An aspartate in a surface loop marks this site on the bacterial PTS system mannose-specific EIIAB component. Both chains of the starting antibody Fv meet it, while the heavy chain also covers a nearby proline and the end of a helix.

Target: MIGLVLITHGTLSQVLVETVSMIMGPQTDLTAITFSARESVETLRQKALDAIAPYRENGCLVMTDVLGGSATNICVELLKTDNIRVLTGVNLPMVMEAANHRNTTDVTALAQRSRDGAMRGIIDLKAFYEERMAKKKAPTA

Starting design: VH: QVQLVQSGAEVKKPGASVKVSCKAFGYTSTVNIIHWVRQAPGQGLEWVGWIVLSYDKTKYAQKFQGRVTMTRDTSISTAYMELSRLRSDDTAVYYCARLLIKGPSLYLDVWGQGTMVTVSS VL: DIQMTQSPSSVSASVGDRVTIACRASQDIRFHLNWYQQRPGKAPQLLIYAAKRLQSGVPSRFSGSGSGTDFTLTINSLQPEDFATYYCQQSPTDVTTFGGGTKLEIK

Modelled complex:
């Protein structure tokens, strides 16, 4: 089982896990790590390592918030491990793609699918519908 | 500090339907997924299904497909389970329980008091 | 669906005894196993989650062990309040199942 670990400033990670559970139903091995303003970076590091440890053999996809933030910087040391992949810029489509496909891929492929899913999930809705309306009016002349 | 309170006991004839309610009190924002579990007299626990209160998504055990419907009314923090075409072997105590997410793990930490449903001819 | 098999179905024991209850899953469930205690006439209560983690407020005489398919609940030095029925559960995801239960009776 590939583990999914979200690490974010504040409670964003917890809210994302809760939202995924609302939409997709209950998910095991989907762990939120929060980071409050009152916590040290060392406390965050220990929470992250403890959450990731069970998945060292079969793979862990870590999803963090901003590039260069405390959560992402802690994960840089984890890049030495082949079975751990880290994506930054987590969003709900990213987490949902990971949860949907983690049982059918390895962690390297899962990271690519999840990154691609995150990007595909961001749509300029006005442009999207205007393009589809134009396609429905296919020229016949 | 979440409490689940269920509706009272019901006596039904075979072929009828029953609708059991489960109302959440306290920190109701933490009540998102409710499981329903039944227990026939002298028997073990049997999972019936779950409902996501905020999204109205459900999953039912295969044994109950086509006979059970789970619904909710989020304005009063209440989940419902309706079981139709009742048989004598549906006689059981029906429990609701909150699913809690803790790290990678899921479990049922708060249970209602149970609702006895008796089906007798 | 995963089937959960508990053994024994009942056990008689005295206060102070050590009791061991087994639970077997039909498939590998790693650590996703919960234990519940149900006293007569009461709703179940969570005892152990993730195979070996004690729920808050659960006395240390309770312990869980195992992984994969074979799991054990152990009660050291039984107390009068421990006479109850114990259920294992494959942790809920899409579906879940309970073991058949083990009734612990006072000798």

All structures and binding outcomes here are computed predictions, not measurements. Numbering runs sequentially along each chain, and each mutant is compared with the template, the best design so far.

## Mutant 1

Heavy-chain Y55 rests against target M22 and I23. How would you describe the impact of Y55→A on binding?

Result: Negative, the prediction says. Alanine keeps M22 but loses I23, probably for lack of reach.

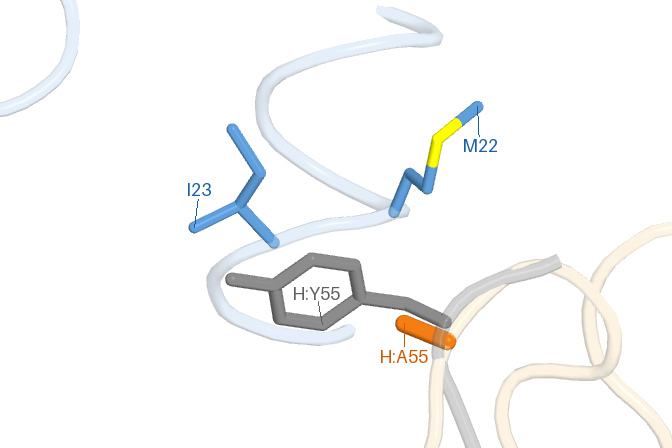
Heavy-chain Y55→A, with the old side chain gray, the new one orange, and target M22 and I23 blue. Only one of the repeated predictions is pictured each time, with dashes for its possible hydrogen bonds; only those that persist from model to model count as bonds in the text.

## Mutant 2

Heavy-chain P104 lies against target D29, their backbones hydrogen-bonded, and heavy-chain L106 covers target P26, Q27 and T28. In which direction does P104→H/L106→P push binding?

Result: Sharply downward, as modelled. No reliable docking arrangement emerges. Moving a proline may reshape CDR-H3, though the swaps cannot be separated.

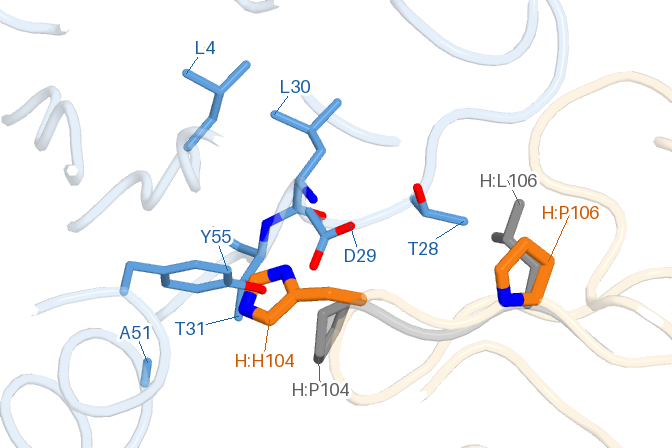
Heavy-chain P104→H/L106→P, overlaid on the template's pose near target T28 and D29.

## Mutant 3

Heavy-chain K57 contacts target M24, while heavy-chain P104 holds target D29. Is K57→I/P104→S a gain, a loss or a wash?

Result: A large predicted loss. The antibody's placement becomes uncertain. Serine may loosen CDR-H3, but the isoleucine could also contribute.

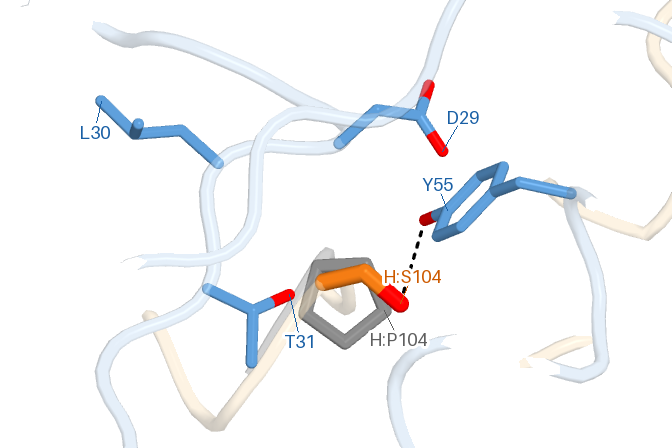
Heavy-chain P104→S near target D29, L30 and T31.

## Mutant 4

Light-chain R30 touches target M1 and forms a salt bridge with D29. Light-chain F31 grazes target D29 and Y55. Does R30→M/F31→K make the binder stick better?

Result: No, predicted binding is far worse. The complex is too uncertain to read contacts from. Methionine cannot form the salt bridge, and a lysine next door apparently fails to compensate.

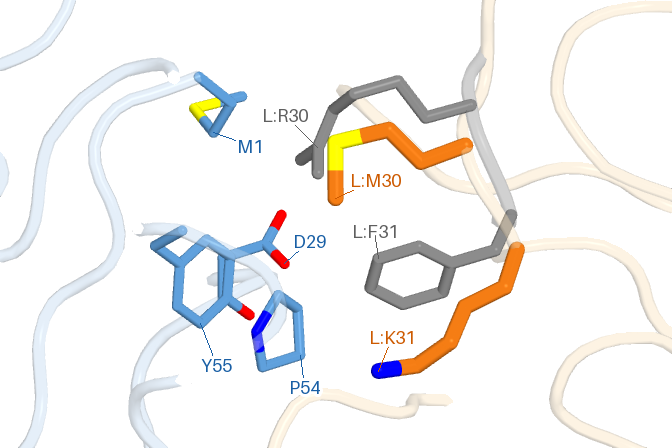
Light-chain R30→M/F31→K near target M1, D29 and Y55.

## Mutant 5

Heavy-chain P104, the backbone partner of target D29, now changes alone. What does P104→T do to complex formation?

Result: Complex formation is predicted to be strongly disfavoured, with no dependable binding position. Proline's ring probably holds the loop in a shape that meets D29.

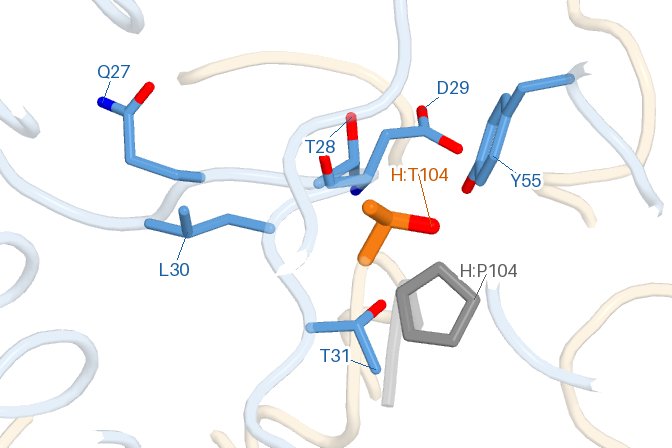
Heavy-chain P104→T, overlaid on the template's pose near target T28, D29 and L30.

## Mutant 6

Heavy-chain P104 bonds to target D29, and light-chain P92 brushes target T28. How does heavy-chain P104→A/light-chain P92→L look for binding?

Result: Very poor; predicted binding deteriorates steeply. The model cannot place the antibody with confidence. Removing both prolines may relax two loops at once.

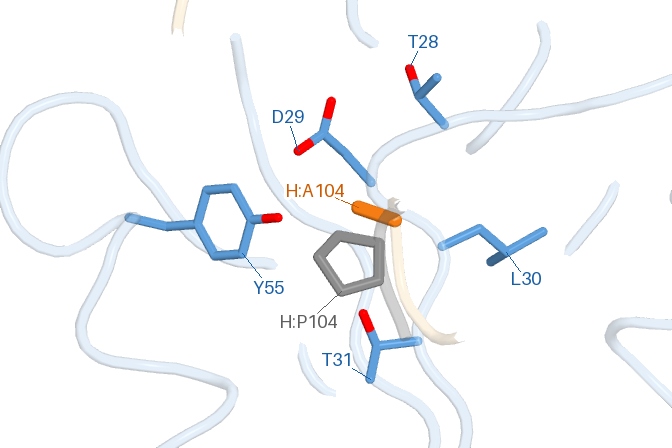
Heavy-chain P104→A, overlaid on the template's pose near target T28 and D29.

## Mutant 7

Heavy-chain W50 lies against target G25 and P26. How would you describe the impact of W50→I?

Result: Strongly negative, by prediction. No trustworthy complex emerges. A broad aromatic ring suits an exposed glycine and proline, and isoleucine probably cannot cover the same surface.

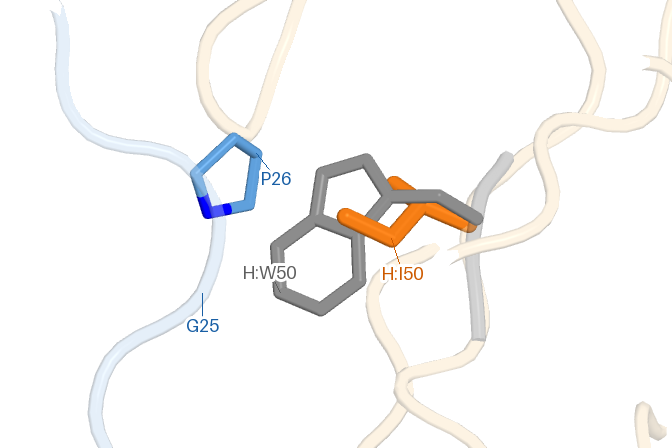
Heavy-chain W50→I, overlaid on the template's pose beside target G25 and P26.

## Mutant 8

Light-chain S91 only skims target T28. In which direction does S91→T push binding?

Result: Upward, as computed, and this becomes the template. Threonine still only skims T28, and heavy-chain L106 loses target Q27, so these contacts do not explain the gain.

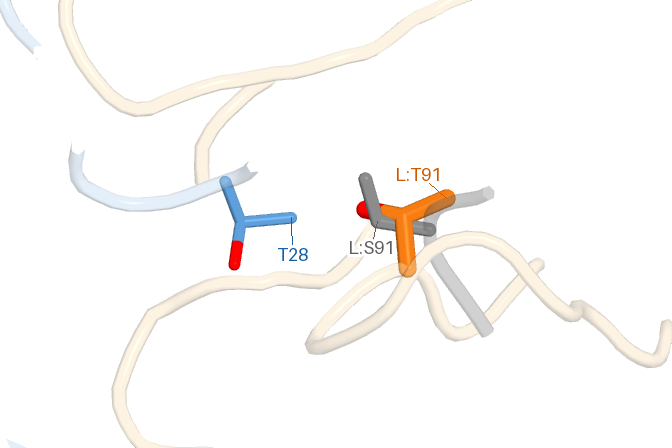
Light-chain S91→T beside target T28.

## Mutant 9

Heavy-chain G103 lightly touches target L30 and T31, while light-chain F31 grazes target D29, P54 and Y55. Is heavy-chain G103→E/light-chain F31→I a gain, a loss or a wash?

Result: A large computed loss, leaving the docking uncertain. Glutamate may crowd the space at the glycine, or the missing aromatic ring may matter.

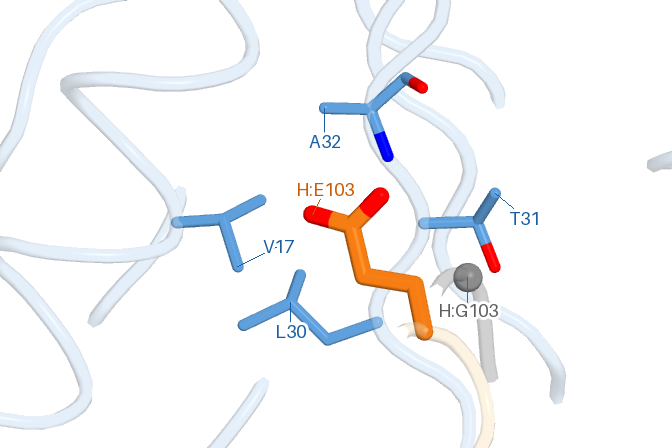
Heavy-chain G103→E near target V17, L30 and T31.

## Mutant 10

Heavy-chain Y55 contacts target M22 and I23, and heavy-chain P104 meets target D29. Does Y55→F/P104→H make the binder stick better?

Result: No, binding is expected to be much worse. No clear arrangement is found. Phenylalanine removes only a hydroxyl, so the lost proline is the likelier cause, consistent with mutant 5.

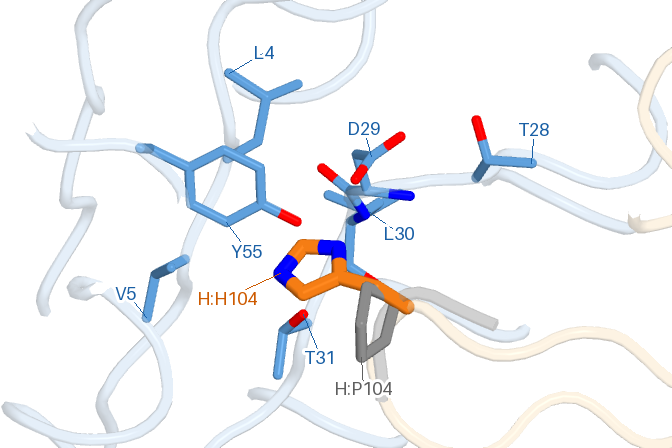
Heavy-chain P104→H, overlaid on the template's pose near target D29, L30 and T31.

## Mutant 11

Heavy-chain V52 sits against target M22, and in this template light-chain P92 makes a backbone hydrogen bond to target T28. What does heavy-chain V52→I/light-chain P92→N do to complex formation?

Result: It is predicted to be disfavoured. Isoleucine keeps M22, but asparagine merely brushes T28. Heavy-chain W50 and K57 lose target G25 and M24 respectively, and light-chain D94 loses target P26, suggesting a shifted fit.

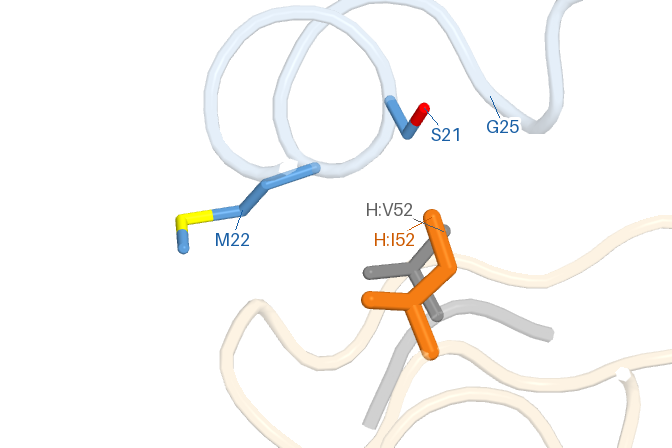
Heavy-chain V52→I near target S21, M22 and G25.

## Mutant 12

Heavy-chain G103 skims target L30 and T31, while light-chain P92 bonds to target T28. How does heavy-chain G103→S/light-chain P92→L look for binding?

Result: Very poor; modelled binding falls sharply, and no reliable contacts can be read. Replacing either glycine or proline could disturb loop shape.

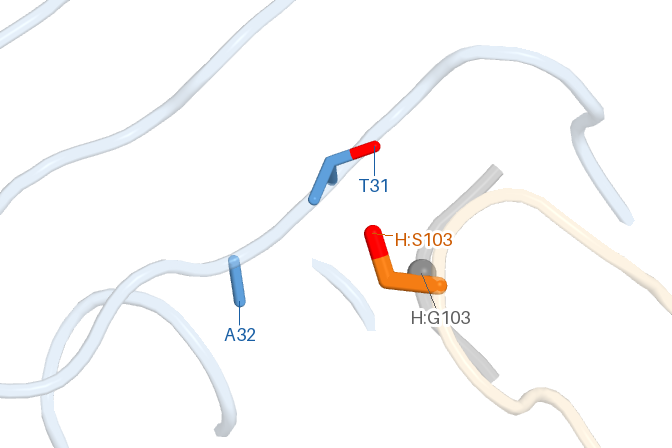
Heavy-chain G103→S, overlaid on the template's pose near target T31 and A32.

## Mutant 13

Heavy-chain S54 and Y55 both contact target M22, with Y55 also reaching I23. How would you describe the impact of S54→N/Y55→A?

Result: Positive, the prediction says, and both swaps join the template. Alanine keeps M22, while asparagine only grazes it. Heavy-chain T30 gains a hydrogen bond to target E18, and heavy-chain V31 now meets E18 and M22.

Y55→A alone hurt in mutant 1, so context appears to matter. Together, on this template, the swaps may let CDR-H1 settle against the helix.

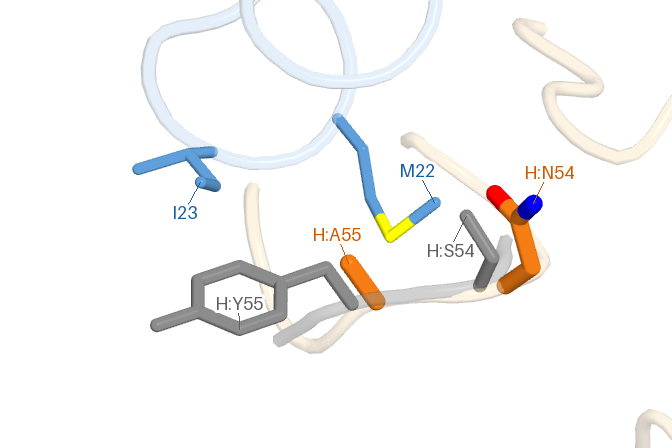
Heavy-chain S54→N/Y55→A beside target M22 and I23.

## Mutant 14

Heavy-chain N32 has no consistent target contact, and light-chain T93 brushes target T28. In which direction does heavy-chain N32→L/light-chain T93→S push binding?

Result: Upward, as modelled, and both swaps are kept. Neither new residue steadily touches the target. Heavy-chain L106 regains target Q27, while heavy-chain I101 and light-chain D94 lose target P26, and light-chain P92 loses its bond to target T28. These contacts leave the gain unexplained.

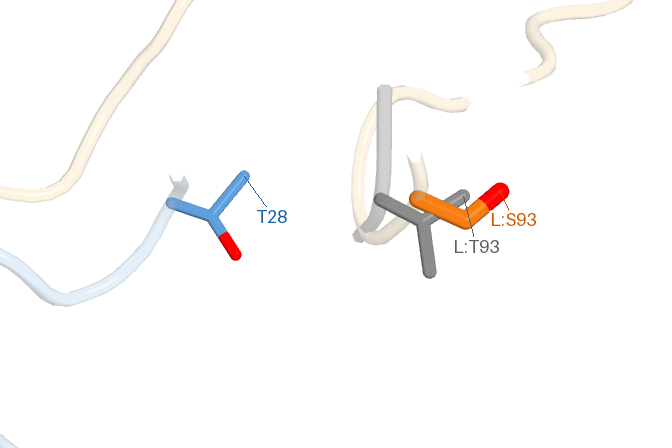
Light-chain T93→S beside target T28.

## What this target wants

Mutant 14 is the best design overall, with a confidently modelled interface and far better predicted binding than the start. It carries heavy-chain N32→L/S54→N/Y55→A and light-chain S91→T/T93→S.

Final design: VH: QVQLVQSGAEVKKPGASVKVSCKAFGYTSTVLIIHWVRQAPGQGLEWVGWIVLNADKTKYAQKFQGRVTMTRDTSISTAYMELSRLRSDDTAVYYCARLLIKGPSLYLDVWGQGTMVTVSS VL: DIQMTQSPSSVSASVGDRVTIACRASQDIRFHLNWYQQRPGKAPQLLIYAAKRLQSGVPSRFSGSGSGTDFTLTINSLQPEDFATYYCQQTPSDVTTFGGGTKLEIK

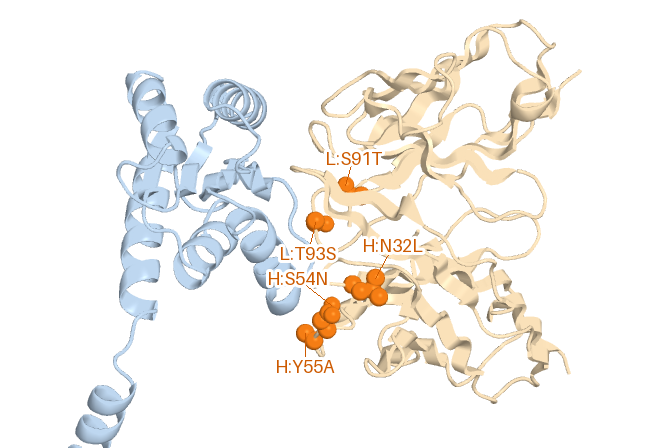
The final complex, with the target pale blue, the binder pale orange and side chains that differ from the start as orange spheres.

The predictions favour polar partners around target D29: a positive charge at light-chain R30, a hydrogen bond from light-chain H32, and the backbone of heavy-chain P104. Around target P26 they favour an aromatic ring at heavy-chain W50, supported by the aliphatic heavy-chain I33, L99 and L106.

On the helix, the favoured design surrounds target M22 with compact side chains at heavy-chain V31, V52, N54 and A55, while heavy-chain S29 and T30 hydrogen-bond to target E18.

The predictions argue against replacing heavy-chain P104, trading away the W50 ring, or trimming heavy-chain Y55 alone. Swaps at heavy-chain G103 and light-chain R30, F31 and P92 also look risky, though each is tested only alongside another change.